Interviewer: The target is a DinB-like domain-containing protein from Chloroflexota: MGVGTISNAVYDRIGGVLERALTGLTLEQLTTQPAGPESNPIGWVAWHLARTQDHNYSILLNKPSLWVEKKWHEQFNLPENTGTGNGDSLEIVRAFDPINSDMLLSYFKAARERSREFLDNLTEEDLDSPSPESMRERDQILKVTIARVTGDLMQHIGQIAYIRGLVDEHGWYGA

The starting binder is a nanobody: EVQLVESGGGLVQAGGSLRLSCVASGIDIKDHGMAWYRQPPGNERDWVATINSGRLYYADSVKGRFTVSRDNAKNTLYLQMNSLEPEDTATYYCWDFITEIWGQGTLVTVSS

Predicted starting complex, target first:
């Protein structure tokens, strides 16, 4: 049993929740701000979730992001250098076009294969190795990097689940 | 604004050597993982070499012939290419993992 097994299970649960939350939502529902005019729409949070997974695990794999390499930016009508959404102004967030739920889910699934590839090959020795230079401002040791990235994605899926209840009827998760 | 500018490409005979440079602005390359890629005519971009986590990585096709390095004081990434073969003919690009940008590329042509 590999050291990445628990993390892979977490990412699989994130994927399941994301699919249940987004399936059947209209573009209007993906872009509305039901928690208030300064809150993030569910479509943006879902994109940010997938984008962040792609970005972090592509760095860990020593590969260009899927955003750039596989031209996912074109599917969202955005430039290669869009970034991950961190620090985006409300104006940028409100203008974000998620296209549709299937696009968001497809991008998440692509990004999930990056995290799967990395975590499937993770060894116990790797856990105490140094993090990539680009991540060392936040994390010095790889296991801490993995924990931070995983926790950040869990925060975002929690936000998505909460917004989903505001956009439509409660019970969407159990149905 | 972040920019990566490659240079040092040109025409060289098989067996020869070239050194490519990628000058960065708007970032401090000591804090970034960076890589070289190449795009042969009519083909997709292929990975060549990476400097990340204090380690150097090479594609099998260039191991022993190519060396990636950087000069932090000059904010420059290098690719030393020795024992060049016609199959090394391509446009060479540098890549920054953090900003996710490419340079404009520099053409290397290896004649037989």
């Amino acid at each position: 049993m590999g050291v990445g097994t628990i993390s892979n299970a977490v990412y699989d649960r994130i994927g399941g929740v994301l699919e249940r939350a987004l399936t059947g939502l209209t573009l209007e529902q993906l872009t509305t701000q039901p928690a208030g005019p300064e809150s993030n729409p569910i479509g943006w949070v879902a994109w940010h979730l997938a984008r962040t997974q792609d970005h972090n695990y592509s760095i860990l794999l020593n590969k260009p992001s899927l955003w750039v390499e596989k031209k996912w930016h074109e599917q969202f009508n955005l430039p290669e250098n869009t970034g991950t959404g961190n620090g985006d102004s409300l104006e940028i967030v409100r203008a974000f076009d998620p296209i549709n739920s299937d696009m968001l889910l497809s991008y998440f699934k692509a990004a999930r294969e990056r995290s799967r590839e990395f975590l499937d090959n993770l060894t116990e020795e790797d856990l105490d190795s140094p993090s990539p230079e680009s991540m060392r401002e936040r994390d010095q040791i790889l296991k801490v990097t993995i924990a931070r990235v995983t926790g950040d994605l869990m925060q975002h899926i929690g936000q998505i689940a909460y917004i989903r209840g505001l956009v439509d009827e409660h019970g969407w998760y159990g149905a | 604004e972040v920019q990566l500018v490659e240079s040092g490409g040109g025409l060289v005979q098989a067996g020869g050597s070239l050194r490519l440079s990628c000058v960065a602005s708007g970032i401090d390359i000591k804090d970034h993982g960076m890589a070289w890629y190449r795009q042969p005519p009519g083909n997709e971009r292929d990975w060549v070499a990476t400097i990340n986590s204090g380690r150097l990585y090479y594609a099998d096709s260039v191991k022993g012939r190519f060396t990636v390095s950087r000069d932090n004081a000059k904010n420059t990434l290098y690719l030393q290419m020795n024992s060049l073969e016609p199959e090394d003919t391509a446009t060479y690009y540098c890549w920054d993992f953090i900003t996710e940008i490419w340079g404009q590329g520099t053409l290397v042509t290896v004649s037989s």

How does it sit?

Designer: All structures and binding outcomes here are computed predictions, not measurements. Numbering is sequential along each chain, without an antibody scheme.

In the binder's CDR3 loop, W95 rests against target P64 and V68, F97 against N62 and K63, and I98 against S134. Binder E100 forms a salt bridge with target R51 and hydrogen bonds with H55 and S65. In CDR2, N52 hydrogen-bonds to target N62, while S53 and G54 make backbone hydrogen bonds to target E133. From the framework, R70 pairs with that same glutamate, and Y37 and W102 lie against target P64.

Interviewer: What does S53T do in CDR2?

Designer: It is predicted to bind far worse. The serine makes a backbone hydrogen bond to target E133, but with threonine no reliable complex emerges. The added methyl group may crowd the loop or alter its shape.

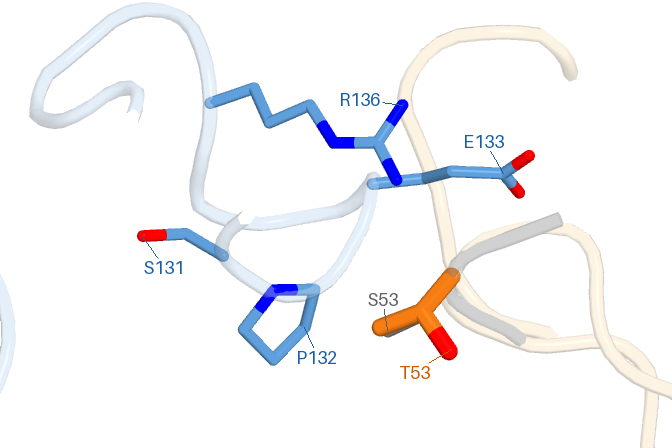
S53T near target P132 and E133, with the old side chain gray, the new one orange and target residues blue. Here and below, any dashes link polar atoms that lie close in one sampled model; the text follows the consensus of the predictions, so the two can differ.

Interviewer: And N52S, next door?

Designer: The modelled interaction gets much weaker. Asparagine hydrogen-bonds to target N62, and serine may be too short to do so, though this candidate cannot be placed with confidence.

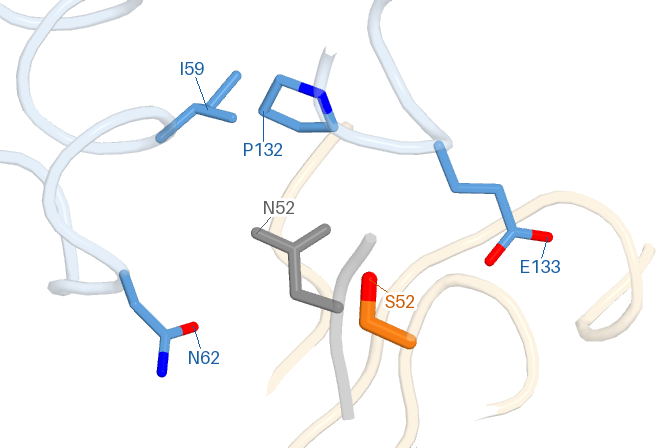
N52S beside target I59, N62 and E133.

Interviewer: What about F97N in CDR3?

Designer: It is predicted to be strongly deleterious. The phenylalanine lies against target N62 and K63, a surface that a small polar amide probably covers poorly. There is no dependable structure to confirm that.

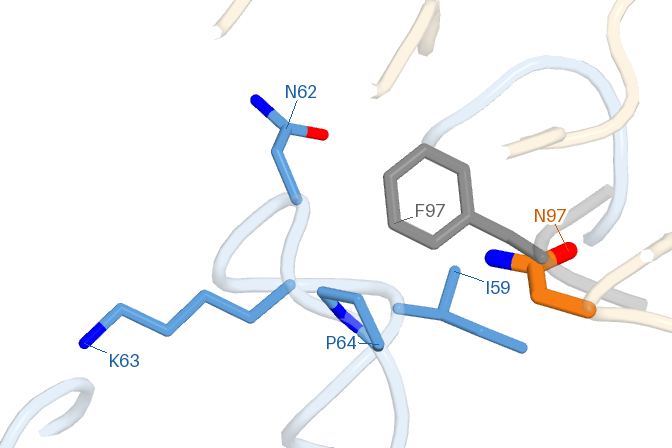
F97N with target N62, K63 and P64.

Interviewer: How does I98F fare in the same loop?

Designer: It is predicted to bind more tightly, and becomes the incumbent. Isoleucine contacts target S134, while phenylalanine keeps that contact and also reaches H55. Binder E100 gains packing against target S65 too. The broader ring plausibly helps by bridging two stretches of the target.

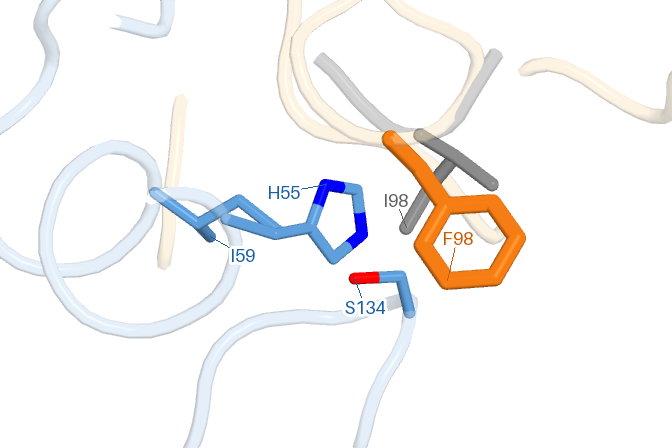
I98F with target H55, I59 and S134.

Interviewer: What happens with D31K in CDR1?

Designer: Predicted binding is much weaker. In the incumbent, D31 shares a backbone-to-backbone hydrogen bond with target S134, while the lysine candidate has no trustworthy placement. The charge is reversed, but a main-chain contact alone doesn't explain the loss.

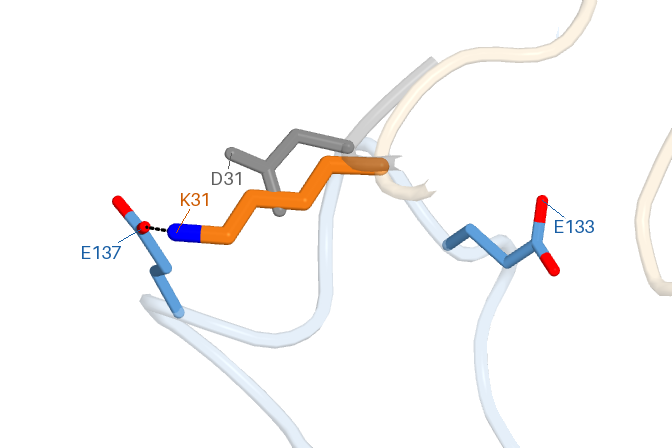
D31K near target E133 and E137.

Interviewer: And F97L, back in CDR3?

Designer: That is predicted to bind far worse, and no convincing arrangement replaces the ring's packing against target N62 and K63. Leucine is still hydrophobic, so together with F97N this suggests that the ring's size or flatness matters.

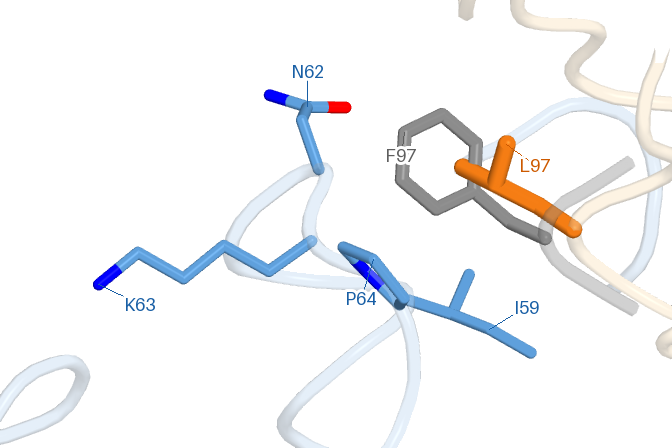
F97L alongside target N62, K63 and P64.

Interviewer: What does Y57L do in CDR2?

Designer: It is predicted to weaken binding greatly. Either side chain only grazes target N62, so the cause may lie elsewhere. Binder N52 loses a hydrogen bond to the backbone of target I59, and binder D31 ends up near target E137, both negatively charged. Binder W102 gains packing against target V68, apparently without compensating.

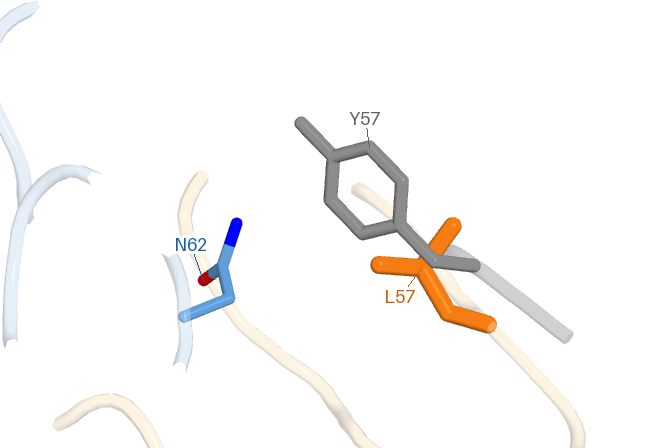
Y57L next to target N62.

Interviewer: How about S53D?

Designer: The modelled interaction gets far weaker, with no credible complex. Position 53 makes a backbone hydrogen bond to target E133, so aspartate could be repelled. Since neutral threonine also fares badly, a tight fit around serine is the more general inference.

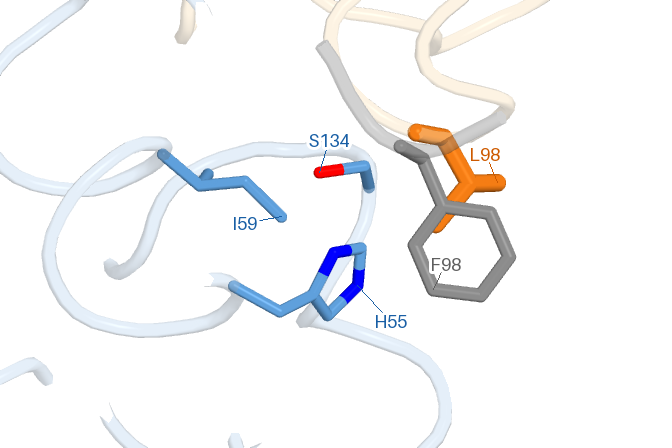
S53D near target P132, E133 and R136.

Interviewer: And T50S, also in CDR2?

Designer: This substitution is predicted to strengthen binding, and joins I98F in the incumbent. Threonine merely rests against target N62, whereas serine hydrogen-bonds to it, and binder Y57 now packs there too. Removing the methyl may let the hydroxyl turn toward the amide. The gain comes despite lost packing of binder E100 against target S65 and binder W102 against target P64.

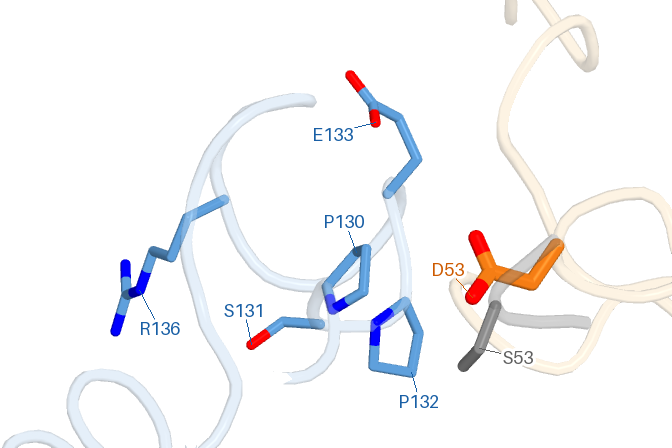
No figure



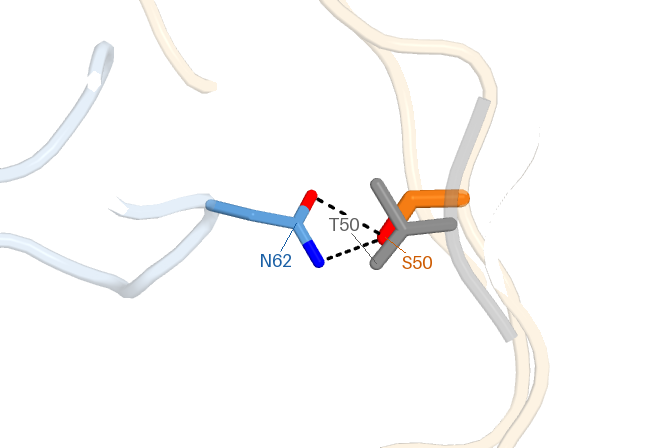
T50S beside target N62.

Interviewer: What about the neighbouring I51F?

Designer: It is predicted to be about neutral, so the incumbent stays. Isoleucine hardly reaches target E133 and phenylalanine packs against it, but binder R70 loses its salt bridge to that glutamate. The two effects may cancel.

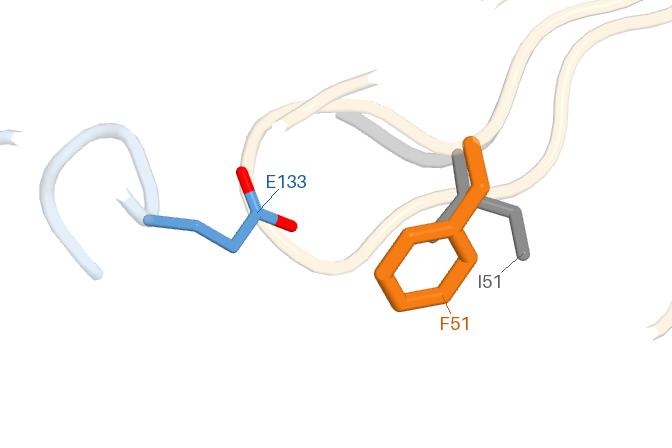
I51F with target E133.

Interviewer: How does D31S fare in CDR1?

Designer: It is predicted to bind much more weakly. The backbone bond to target S134 survives, but binder F98 loses both the packing and the backbone hydrogen bond it has with target H55 in the incumbent. Binder E100 bonds to H55 instead. Taken with D31K, this suggests aspartate indirectly helps position the loops.

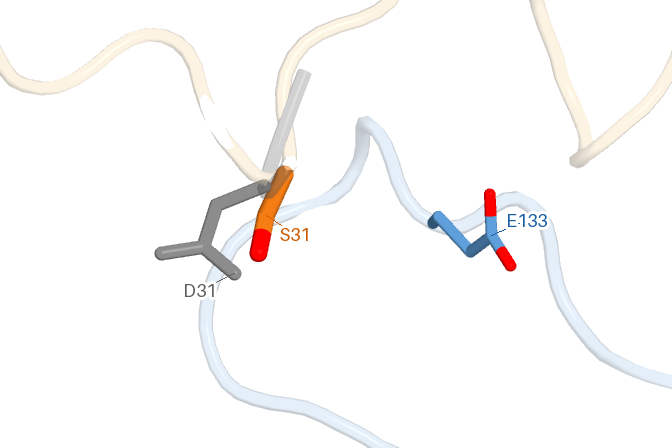
D31S near target E133.

Interviewer: And H32Y beside it?

Designer: The modelled interaction gets weaker. Histidine just brushes target E133, while tyrosine settles against S134. Those contacts don't explain the decline.

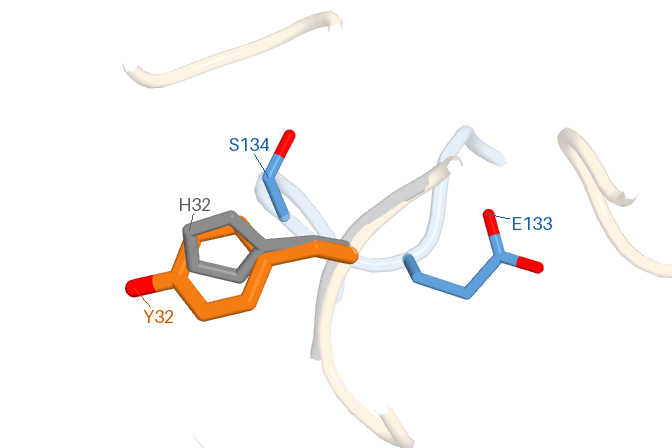
H32Y with target E133 and S134.

Interviewer: What does N52Q do in CDR2?

Designer: It is predicted to be strongly deleterious. Asparagine hydrogen-bonds to both target N62 and the backbone of I59, and glutamine keeps only the latter. Target H55 also loses its packing with binder F98 and bonds to binder E100. With shorter serine also disfavored, asparagine's particular reach seems important.

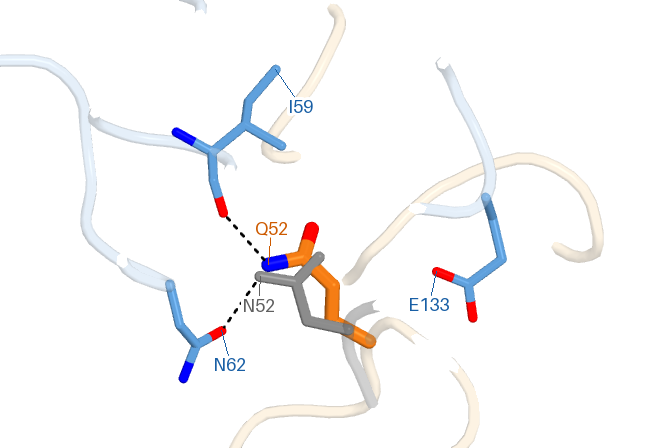
N52Q among target I59, N62 and E133.

Interviewer: How about F97Y in CDR3?

Designer: This candidate is predicted to bind worse. Tyrosine retains the packing against target N62 and K63, and adds a hydrogen bond to the N62 backbone. Keeping the ring may be why the loss is smaller than with leucine or asparagine, while taking the hydroxyl out of water may cost more than the new bond repays.

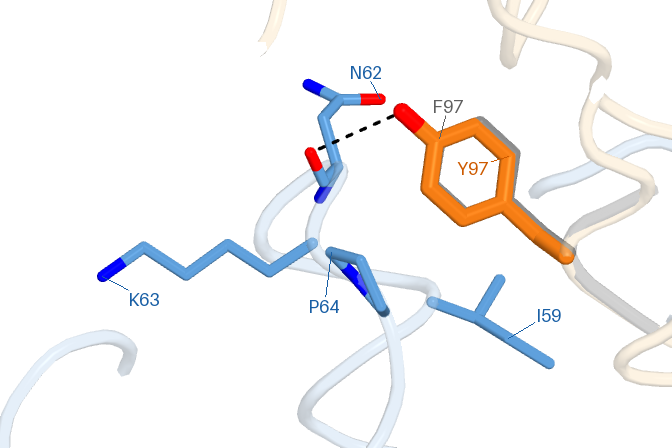
F97Y beside target N62, K63 and P64.

Interviewer: And F98L, now with S50 present?

Designer: Again it is predicted to bind far more weakly. Leucine still contacts target S134 but gives up the packing and backbone hydrogen bond with H55, which bonds to binder E100 instead. Like isoleucine, it seems unable to span both target residues.

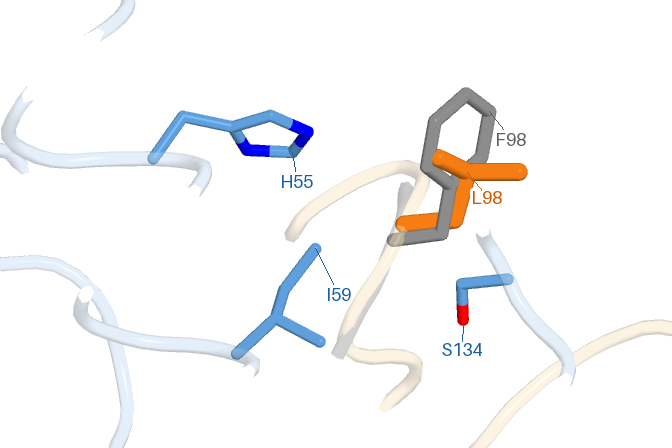
F98L alongside target H55, I59 and S134.

Interviewer: Which design comes out best overall?

Designer: T50S+I98F, which is predicted to bind far better than the start, with moderate confidence in its modelled interface: EVQLVESGGGLVQAGGSLRLSCVASGIDIKDHGMAWYRQPPGNERDWVASINSGRLYYADSVKGRFTVSRDNAKNTLYLQMNSLEPEDTATYYCWDFFTEIWGQGTLVTVSS

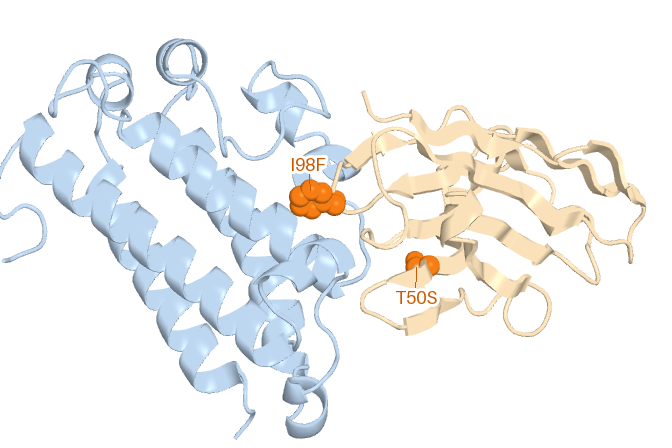
The whole final complex, with the target pale blue, the binder pale orange and the T50S+I98F side chains as orange spheres.

Interviewer: So what does this target want from a binder?

Designer: The predictions favor phenylalanine at binder positions 97 and 98, one against target N62 and K63, the other spanning H55 and S134. Around target N62, they favor compact hydrogen-bonding side chains, serine at 50 and asparagine at 52, with Y57 alongside. They also favor keeping the binder's small S53 by target E133, and D31 and H32 in CDR1.

The salt bridges from binder R70 to target E133 and binder E100 to target R51 persist, as does the packing of binder Y37 and W95 against target P64, though no substitution probes those positions directly.

The predictions argue against enlarging 53, changing the length of 52, or replacing the rings at 57, 97 and 98 with leucine. An added contact is no guarantee either: it has to be weighed against what shifts elsewhere in the interface.